# Shaping a minibinder for thioredoxin, swap by swap

The starting design is a helical minibinder of 76 residues, modelled against thioredoxin from Bacillota. Its second, third and fourth helices sit against a helix of the target and a neighbouring loop.

Target sequence: MREITDKEFYELSKTDSVKLFDFWAPWCGPCKMLAPVLEEVSNELTNIEFYKLNVDENQEAASEYGVMSIPTLLIMKNGEVLAEKSGYLPKEALKEFLSKY

Starting binder: GYEEAEEFMKSLEENAKSPDGYSDEEQFEAFVDFWDNADEDTRKALVRLFNERYGADLTEDEMKETIEFLRKQLAQ

Predicted complex (target, then binder):
């Protein structure tokens, strides 16, 4: 999965494709458990673009979108938030959550 | 039981945050090993504590799925 900056987040979130943004940090245990789940799902759901944003290095998007805990998954299209999911979830639950997009 | 699962989750969280703590692989190994050696009551407690601390909503079957996924990651 591609790691991006705040600047890239603002550019990508405005595009016409469905995008998932993973807000994470290296010290976050559940983020580390979620990372390989996201990687596998990203290879299976090619209609969704997957990105990750390290909140230790990139704090603007997290602040603006009210990301209060990590991991948080933010689903966006055309500058709009379609969904927000906080906390860990396993592969099949993530696929089900994303199936409506 | 509950006390055993609570001590494990606390230790896992502390080691995840520590500069001298667990690598990702070590965290996965610790979690799998704890689950494999836990009795039924301890497993139920672990699921409750995992959900509370990691913001999840796993059933016990979904935790089994998570354990198998971690084994796969460890096997490379």
């Amino acid at each position: 999965m591609r790691e991006i900056t705040d600047k890239e987040f603002y550019e990508l979130s405005k595009t016409d494709s469905v995008k998932l943004f993973d807000f994470w940090a290296p010290w976050c245990g559940p983020c580390k458990m979620l990372a390989p789940v996201l990687e596998e799902v990203s290879n299976e759901l090619t209609n969704i673009e997957f990105y990750k944003l390290n909140v230790d290095e990139n704090q603007e998007a997290a602040s603006e979108y009210g990301v209060m805990s990590i991991p948080t998954l933010l689903i966006m299209k055309n500058g709009e938030v379609l969904a927000e999911k906080s906390g860990y979830l396993p592969k099949e639950a993530l696929k089900e959550f994303l199936s409506k997009y | 039981g509950y006390e055993e699962a609570e001590e494990f989750m606390k230790s896992l969280e502390e080691n995840a945050k520590s500069p001298d703590g667990y690598s990702d692989e070590e965290q996965f190994e610790a979690f799998v090993d704890f689950w494999d050696n836990a009795d039924e009551d301890t497993r139920k407690a672990l699921v409750r504590l995992f959900n509370e601390r990691y913001g999840a909503d796993l059933t016990e079957d979904e935790m089994k799925e998570t354990i198998e996924f971690l084994r796969k990651q460890l096997a490379q």

The binder's F28, F50 and Y54 gather around target M33, while its F69 lies on target P36, V37 and E40. Salt bridges join binder D24 to target K32 and binder K72 to target E40.

All structures and binding outcomes here come from computation, not measurement. Each round applies swaps to the parent sequence, meaning the best design so far, and is judged against it.

## Round 1

The swaps are Y to W at position 54, A to K at position 56 and L to Q at position 58. Y54, in helix 3, touches target P30 and M33 and forms a backbone hydrogen bond with Y88. In the following loop, A56 meets target Y88 and L58 meets P90.

The variant is predicted to bind worse. W54 keeps the backbone bond and Q58 touches target Y88 and P90, but K56 only grazes S86 and Y88. Polar side chains may suit this largely nonpolar patch poorly, though no swap is isolated.

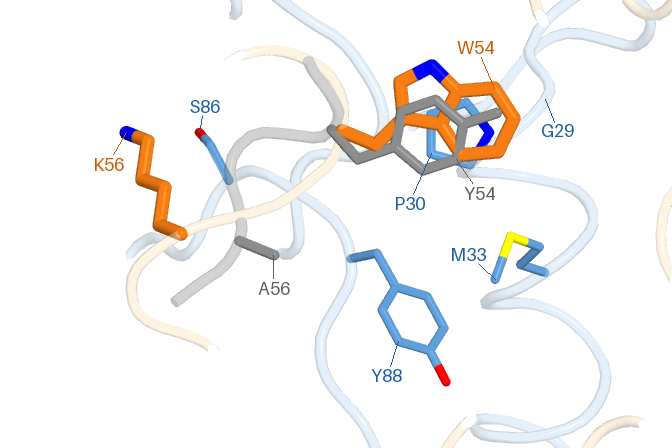
Binder swaps Y to W at position 54 and A to K at position 56, with old side chains gray, new ones orange and target P30, M33, S86 and Y88 blue. Each close-up shows one of several predicted models, with close polar atoms joined by dashes; the description keeps to bonds found in a majority of the models.

## Round 2

F to I at position 28 comes with K to E at position 72. F28, in helix 2, rests on target K32, M33 and P36, and K72, in helix 4, pairs with target E40.

Predicted binding is far worse, with no reliable placement of the binder. Losing the ring could be responsible, as could putting a negative charge near target E40.

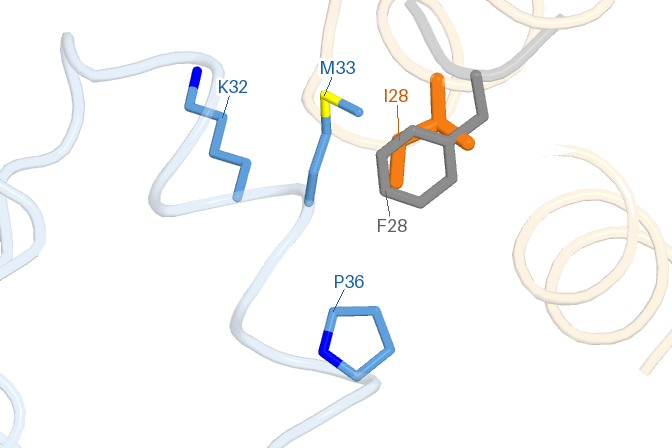
F to I at binder position 28, beside target K32, M33 and P36.

## Round 3

F to A at position 28 replaces the side chain lying across target K32, M33 and P36 with a methyl group.

This design is predicted to bind far worse, and its pose is uncertain. Alanine probably leaves empty a space that the ring fills.

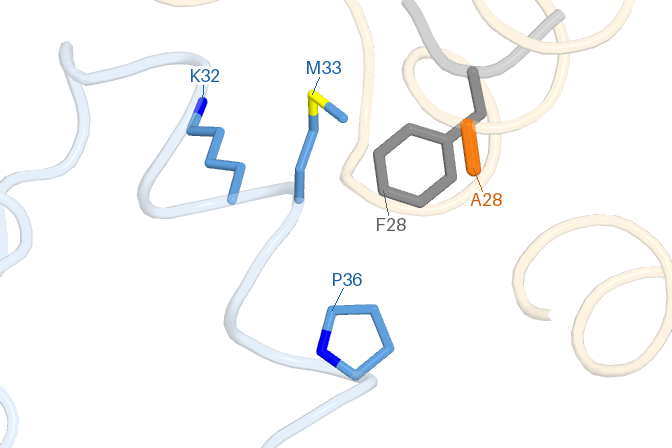
Target K32, M33 and P36 around the F to A swap at binder position 28.

## Round 4

Helix 2 takes D to W at position 24 and F to Y at position 28. D24 forms a salt bridge with target K32, which F28 touches along with M33 and P36.

The pair is predicted to bind far worse, and no convincing complex emerges. Tryptophan cannot keep the charge pairing, and tyrosine may push a hydroxyl into a nonpolar spot. Either might explain the drop.

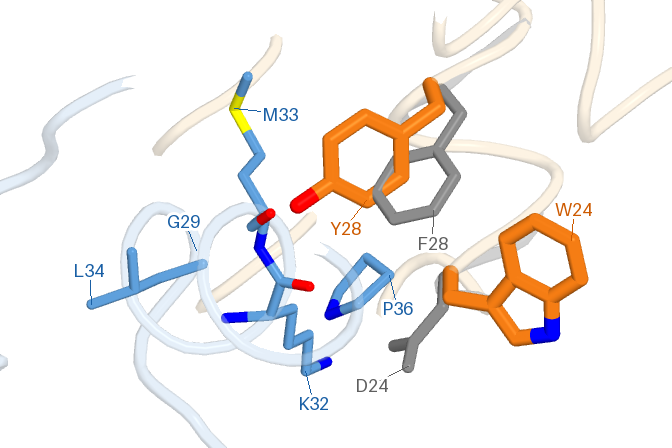
D to W at position 24 and F to Y at position 28, overlaid on the parent's pose near target K32, M33 and P36.

## Round 5

This round combines D to G at position 24, F to W at position 69 and K to T at position 72. D24 and K72 pair with target K32 and E40, respectively, while F69 covers target P36, V37 and E40.

Binding is expected to be far worse. There is no dependable structure to inspect, but removing the salt-bridging charges and loosening a helix with glycine are plausible costs.

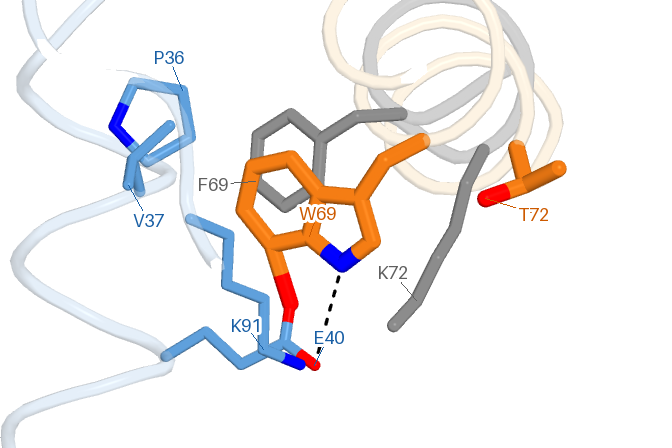
F to W at position 69 and K to T at position 72, near target P36, V37, E40 and K91.

## Round 6

L to M at position 58 alters the loop residue resting on target P90.

The result is predicted to bind far worse. M58 touches target Y88 and P90, and binder T66 gains a hydrogen bond to Y88. However, binder Y54 loses target M33 and its backbone bond to Y88, and A56 also leaves Y88. Branched leucine may hold this loop in a shape that methionine does not.

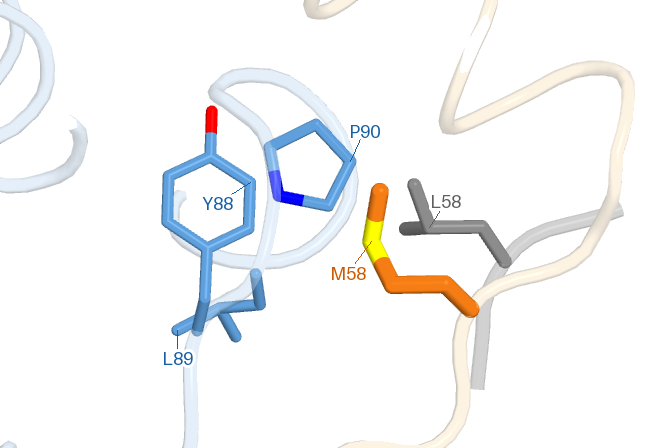
L to M at binder position 58, with target Y88, L89 and P90.

## Round 7

D to T at position 24 is paired with F to L at position 50. D24 bridges to target K32, and F50, in helix 3, contacts target M33 and Y88.

Modelled binding is far worse, without a settled pose. Leucine may be too small to span the same surface, although the lost charge could also matter.

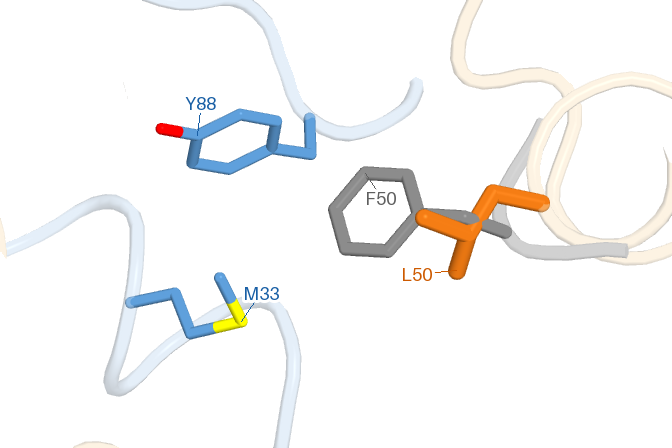
F to L at position 50, overlaid on the parent's pose beside target M33 and Y88.

## Round 8

The swaps are D to R at position 24, Y to L at position 54 and F to V at position 69. On the target, D24 meets K32, Y54 meets P30, M33 and Y88, and F69 meets P36, V37 and E40.

This combination is predicted to bind far worse and cannot be placed with confidence. Arginine could repel target K32, and the smaller side chains probably cover less surface than the rings.

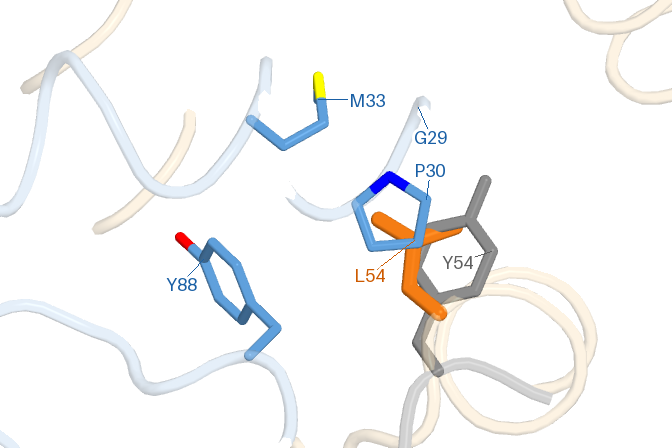
Y to L at binder position 54, among target G29, P30, M33 and Y88.

## Round 9

K to Y at position 17 accompanies Y to L at position 54. K17, in helix 1, only brushes target W27, whereas Y54 sits on target P30 and M33 and bonds to Y88.

The variant is predicted to bind far worse, with its position unresolved. Sharing L54 with round 8 makes the missing ring a suspect, but neither round tests that alone.

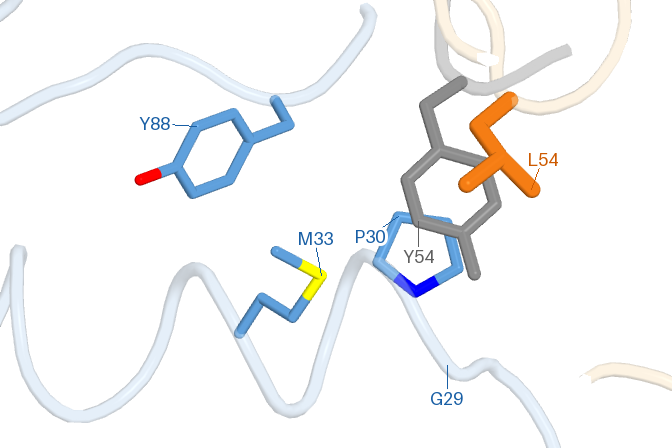
Target G29, P30, M33 and Y88 around the Y to L swap at binder position 54.

## Round 10

F to L at position 28 changes the residue facing target K32, M33 and P36.

Predicted binding is far worse, and no clear pose appears. Since leucine is also hydrophobic, the site seems to need phenylalanine's size or flat shape.

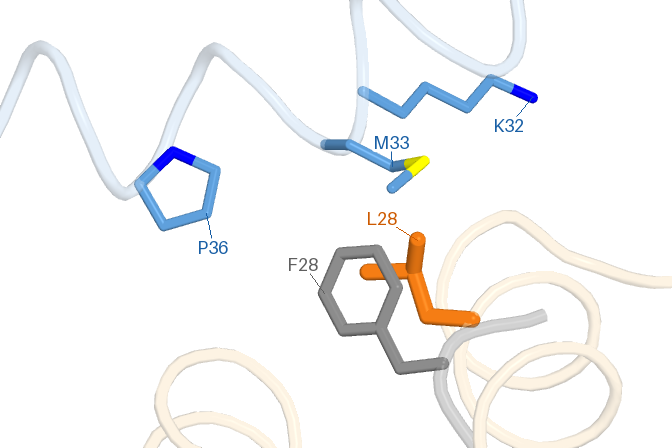
F to L at binder position 28, next to target K32, M33 and P36.

## Round 11

Q to I at position 27 replaces a helix 2 residue that skims target G29 and K32.

This one is predicted to bind worse, so the starting design remains the parent sequence. I27 settles against target K32 and binder F31 reaches M33, but Y54 and A56 lose the same contacts as in round 6. The local gain may shift the binder away from the target's Y88 loop.

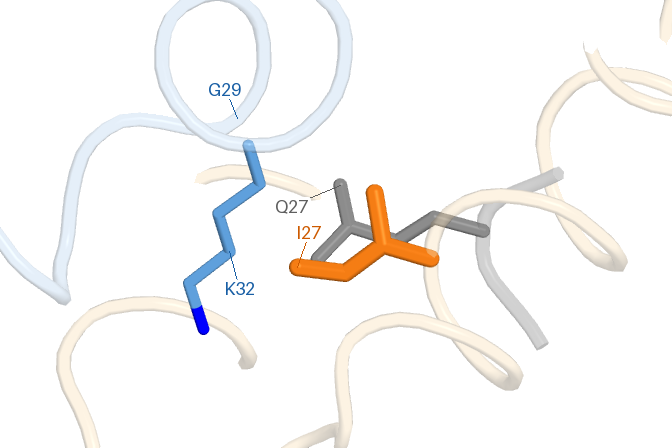
Q to I at binder position 27, beside target G29 and K32.

## Round 12

The swaps are A to Y at position 16, F to T at position 69 and Q to W at position 73. A16, in helix 1, hardly reaches target W27, G29 and K32. In helix 4, F69 covers target P36, V37 and E40, while Q73 touches P36 and hydrogen bonds to E40.

The design is predicted to bind better and becomes the parent sequence. Y16 contacts target G29 and K32, T69 keeps P36 and V37, and W73 lies on P36. Binder F31 gains target M33 and binder E65 engages K91, while D24 stops packing against K32. Aromatic rings often sit well on proline, so W73 may help, but its share is unknown.

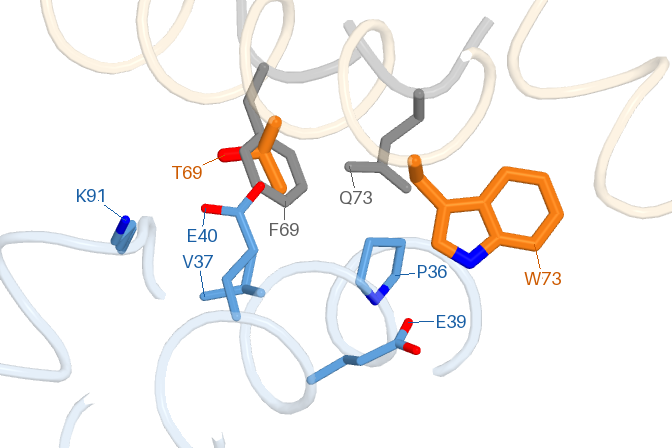
F to T at position 69 and Q to W at position 73, near target P36, V37, E40 and K91.

## Round 13

Y to L at position 16 exchanges the ring now touching target G29 and K32.

Predicted binding is about the same, and the parent sequence stays. L16 keeps only target K32, and some packing elsewhere lapses, including binder E65 on target K91. The ring at 16 appears dispensable.

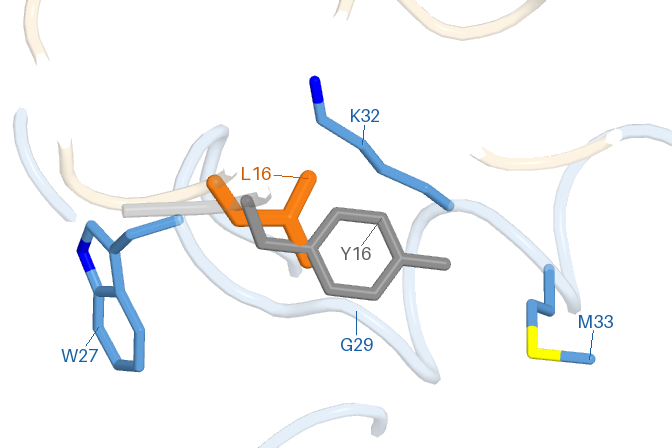
Y to L at binder position 16, with target W27, G29, K32 and M33.

## Round 14

Y to A at position 16 comes with G to Q at position 55. Y16 leans on target G29 and K32, and the loop residue G55 scarcely meets target G87 and Y88.

This variant is predicted to bind better, and both swaps carry forward. The backbone of A16 hydrogen bonds to target K32, and Q55 rests against target G87. Either could contribute. With alanine restored, round 12's gain more likely comes from helix 4.

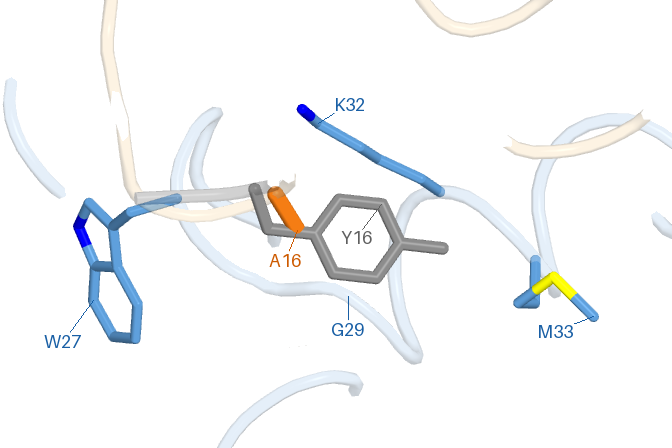
Y to A at binder position 16, near target W27, G29, K32 and M33.

## Round 15

This round makes F to Y at position 28, F to L at position 31 and L to F at position 58. On the target, F28 touches K32, M33 and P36, F31 touches M33, and L58 now touches Y88 and P90.

Computed binding is far worse, leaving no trustworthy pose. Disturbed packing around target M33 is one possible cause, and crowding in the binder's loop is another.

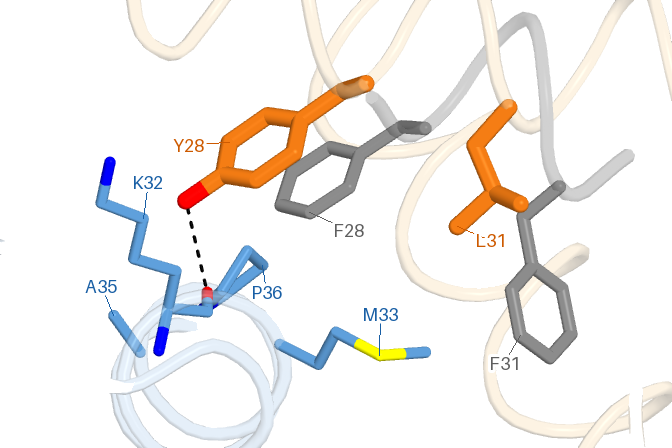
F to Y at position 28 and F to L at position 31, beside target K32, M33, A35 and P36.

## Round 16

L to Y at position 12 changes a helix 1 residue that has no consistent contact with the target.

The design is predicted to bind better, and Y12 joins the parent sequence. It packs against target M33. The longer aromatic side chain probably reaches across a gap that leucine leaves, further enclosing the methionine.

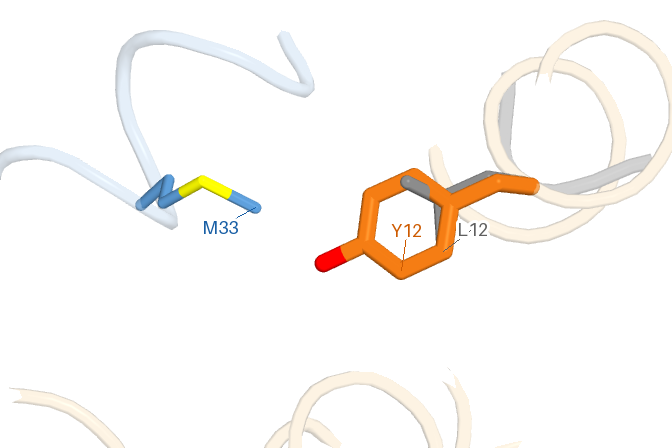
L to Y at binder position 12, beside target M33.

## Round 17

The swaps are F to I at position 28, Q to R at position 55 and E to Y at position 65. F28 covers target K32, M33 and P36, and Q55 now hydrogen bonds to target S69. E65, in helix 4, bonds to the backbone of target K91 and E92, despite E92's like charge.

Binding is predicted to be far worse, with no reliable pose. The earlier swaps at 28 suggest that losing the ring could suffice, though the other changes may add to the cost.

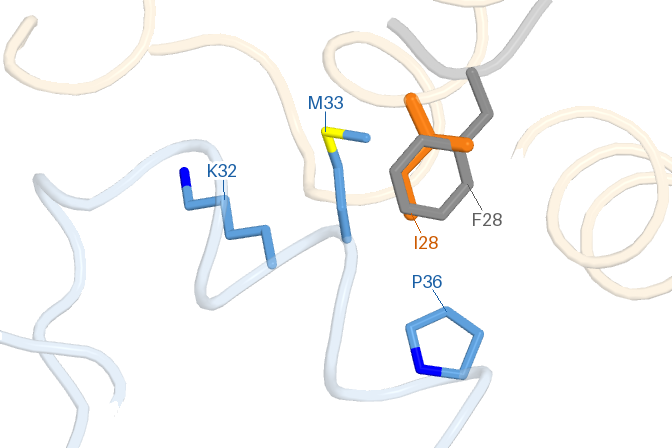
F to I at binder position 28, facing target K32, M33 and P36.

## What this thioredoxin wants from a binder

The best design comes from round 16 and is predicted to bind far better than the start, with a confidently modelled interface. It carries L to Y at position 12, G to Q at position 55, F to T at position 69 and Q to W at position 73.

Final binder: GYEEAEEFMKSYEENAKSPDGYSDEEQFEAFVDFWDNADEDTRKALVRLFNERYQADLTEDEMKETIETLRKWLAQ

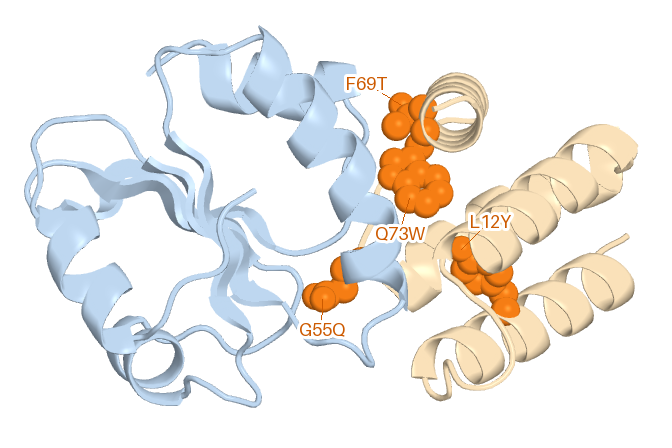
The whole final complex, with the target pale blue, the binder pale orange and side chains that differ from the start as orange spheres.

The predictions favor a largely aromatic pocket around target M33, built from binder Y12, F28, F31, F50, Y54 and L70. The clearest preference is phenylalanine at 28, where either alanine or leucine alone sharply weakens predicted binding. Tyrosine at 12 is the only gain traced to a single swap.

Along the target's Y88 and P90, the predictions favor leucine at binder position 58 and an intact backbone bond from Y54. Glutamine at 55 offers a hydrogen bond to target S69, and binder E65 offers others to the backbone of K91 and E92. Over target P36, a small T69 with a large W73 is favored, though only tested in combination.

The changes to avoid, by these predictions, are shrinking the rings around target M33, replacing binder L58, and adding local contacts at the expense of the backbone pairing with target Y88.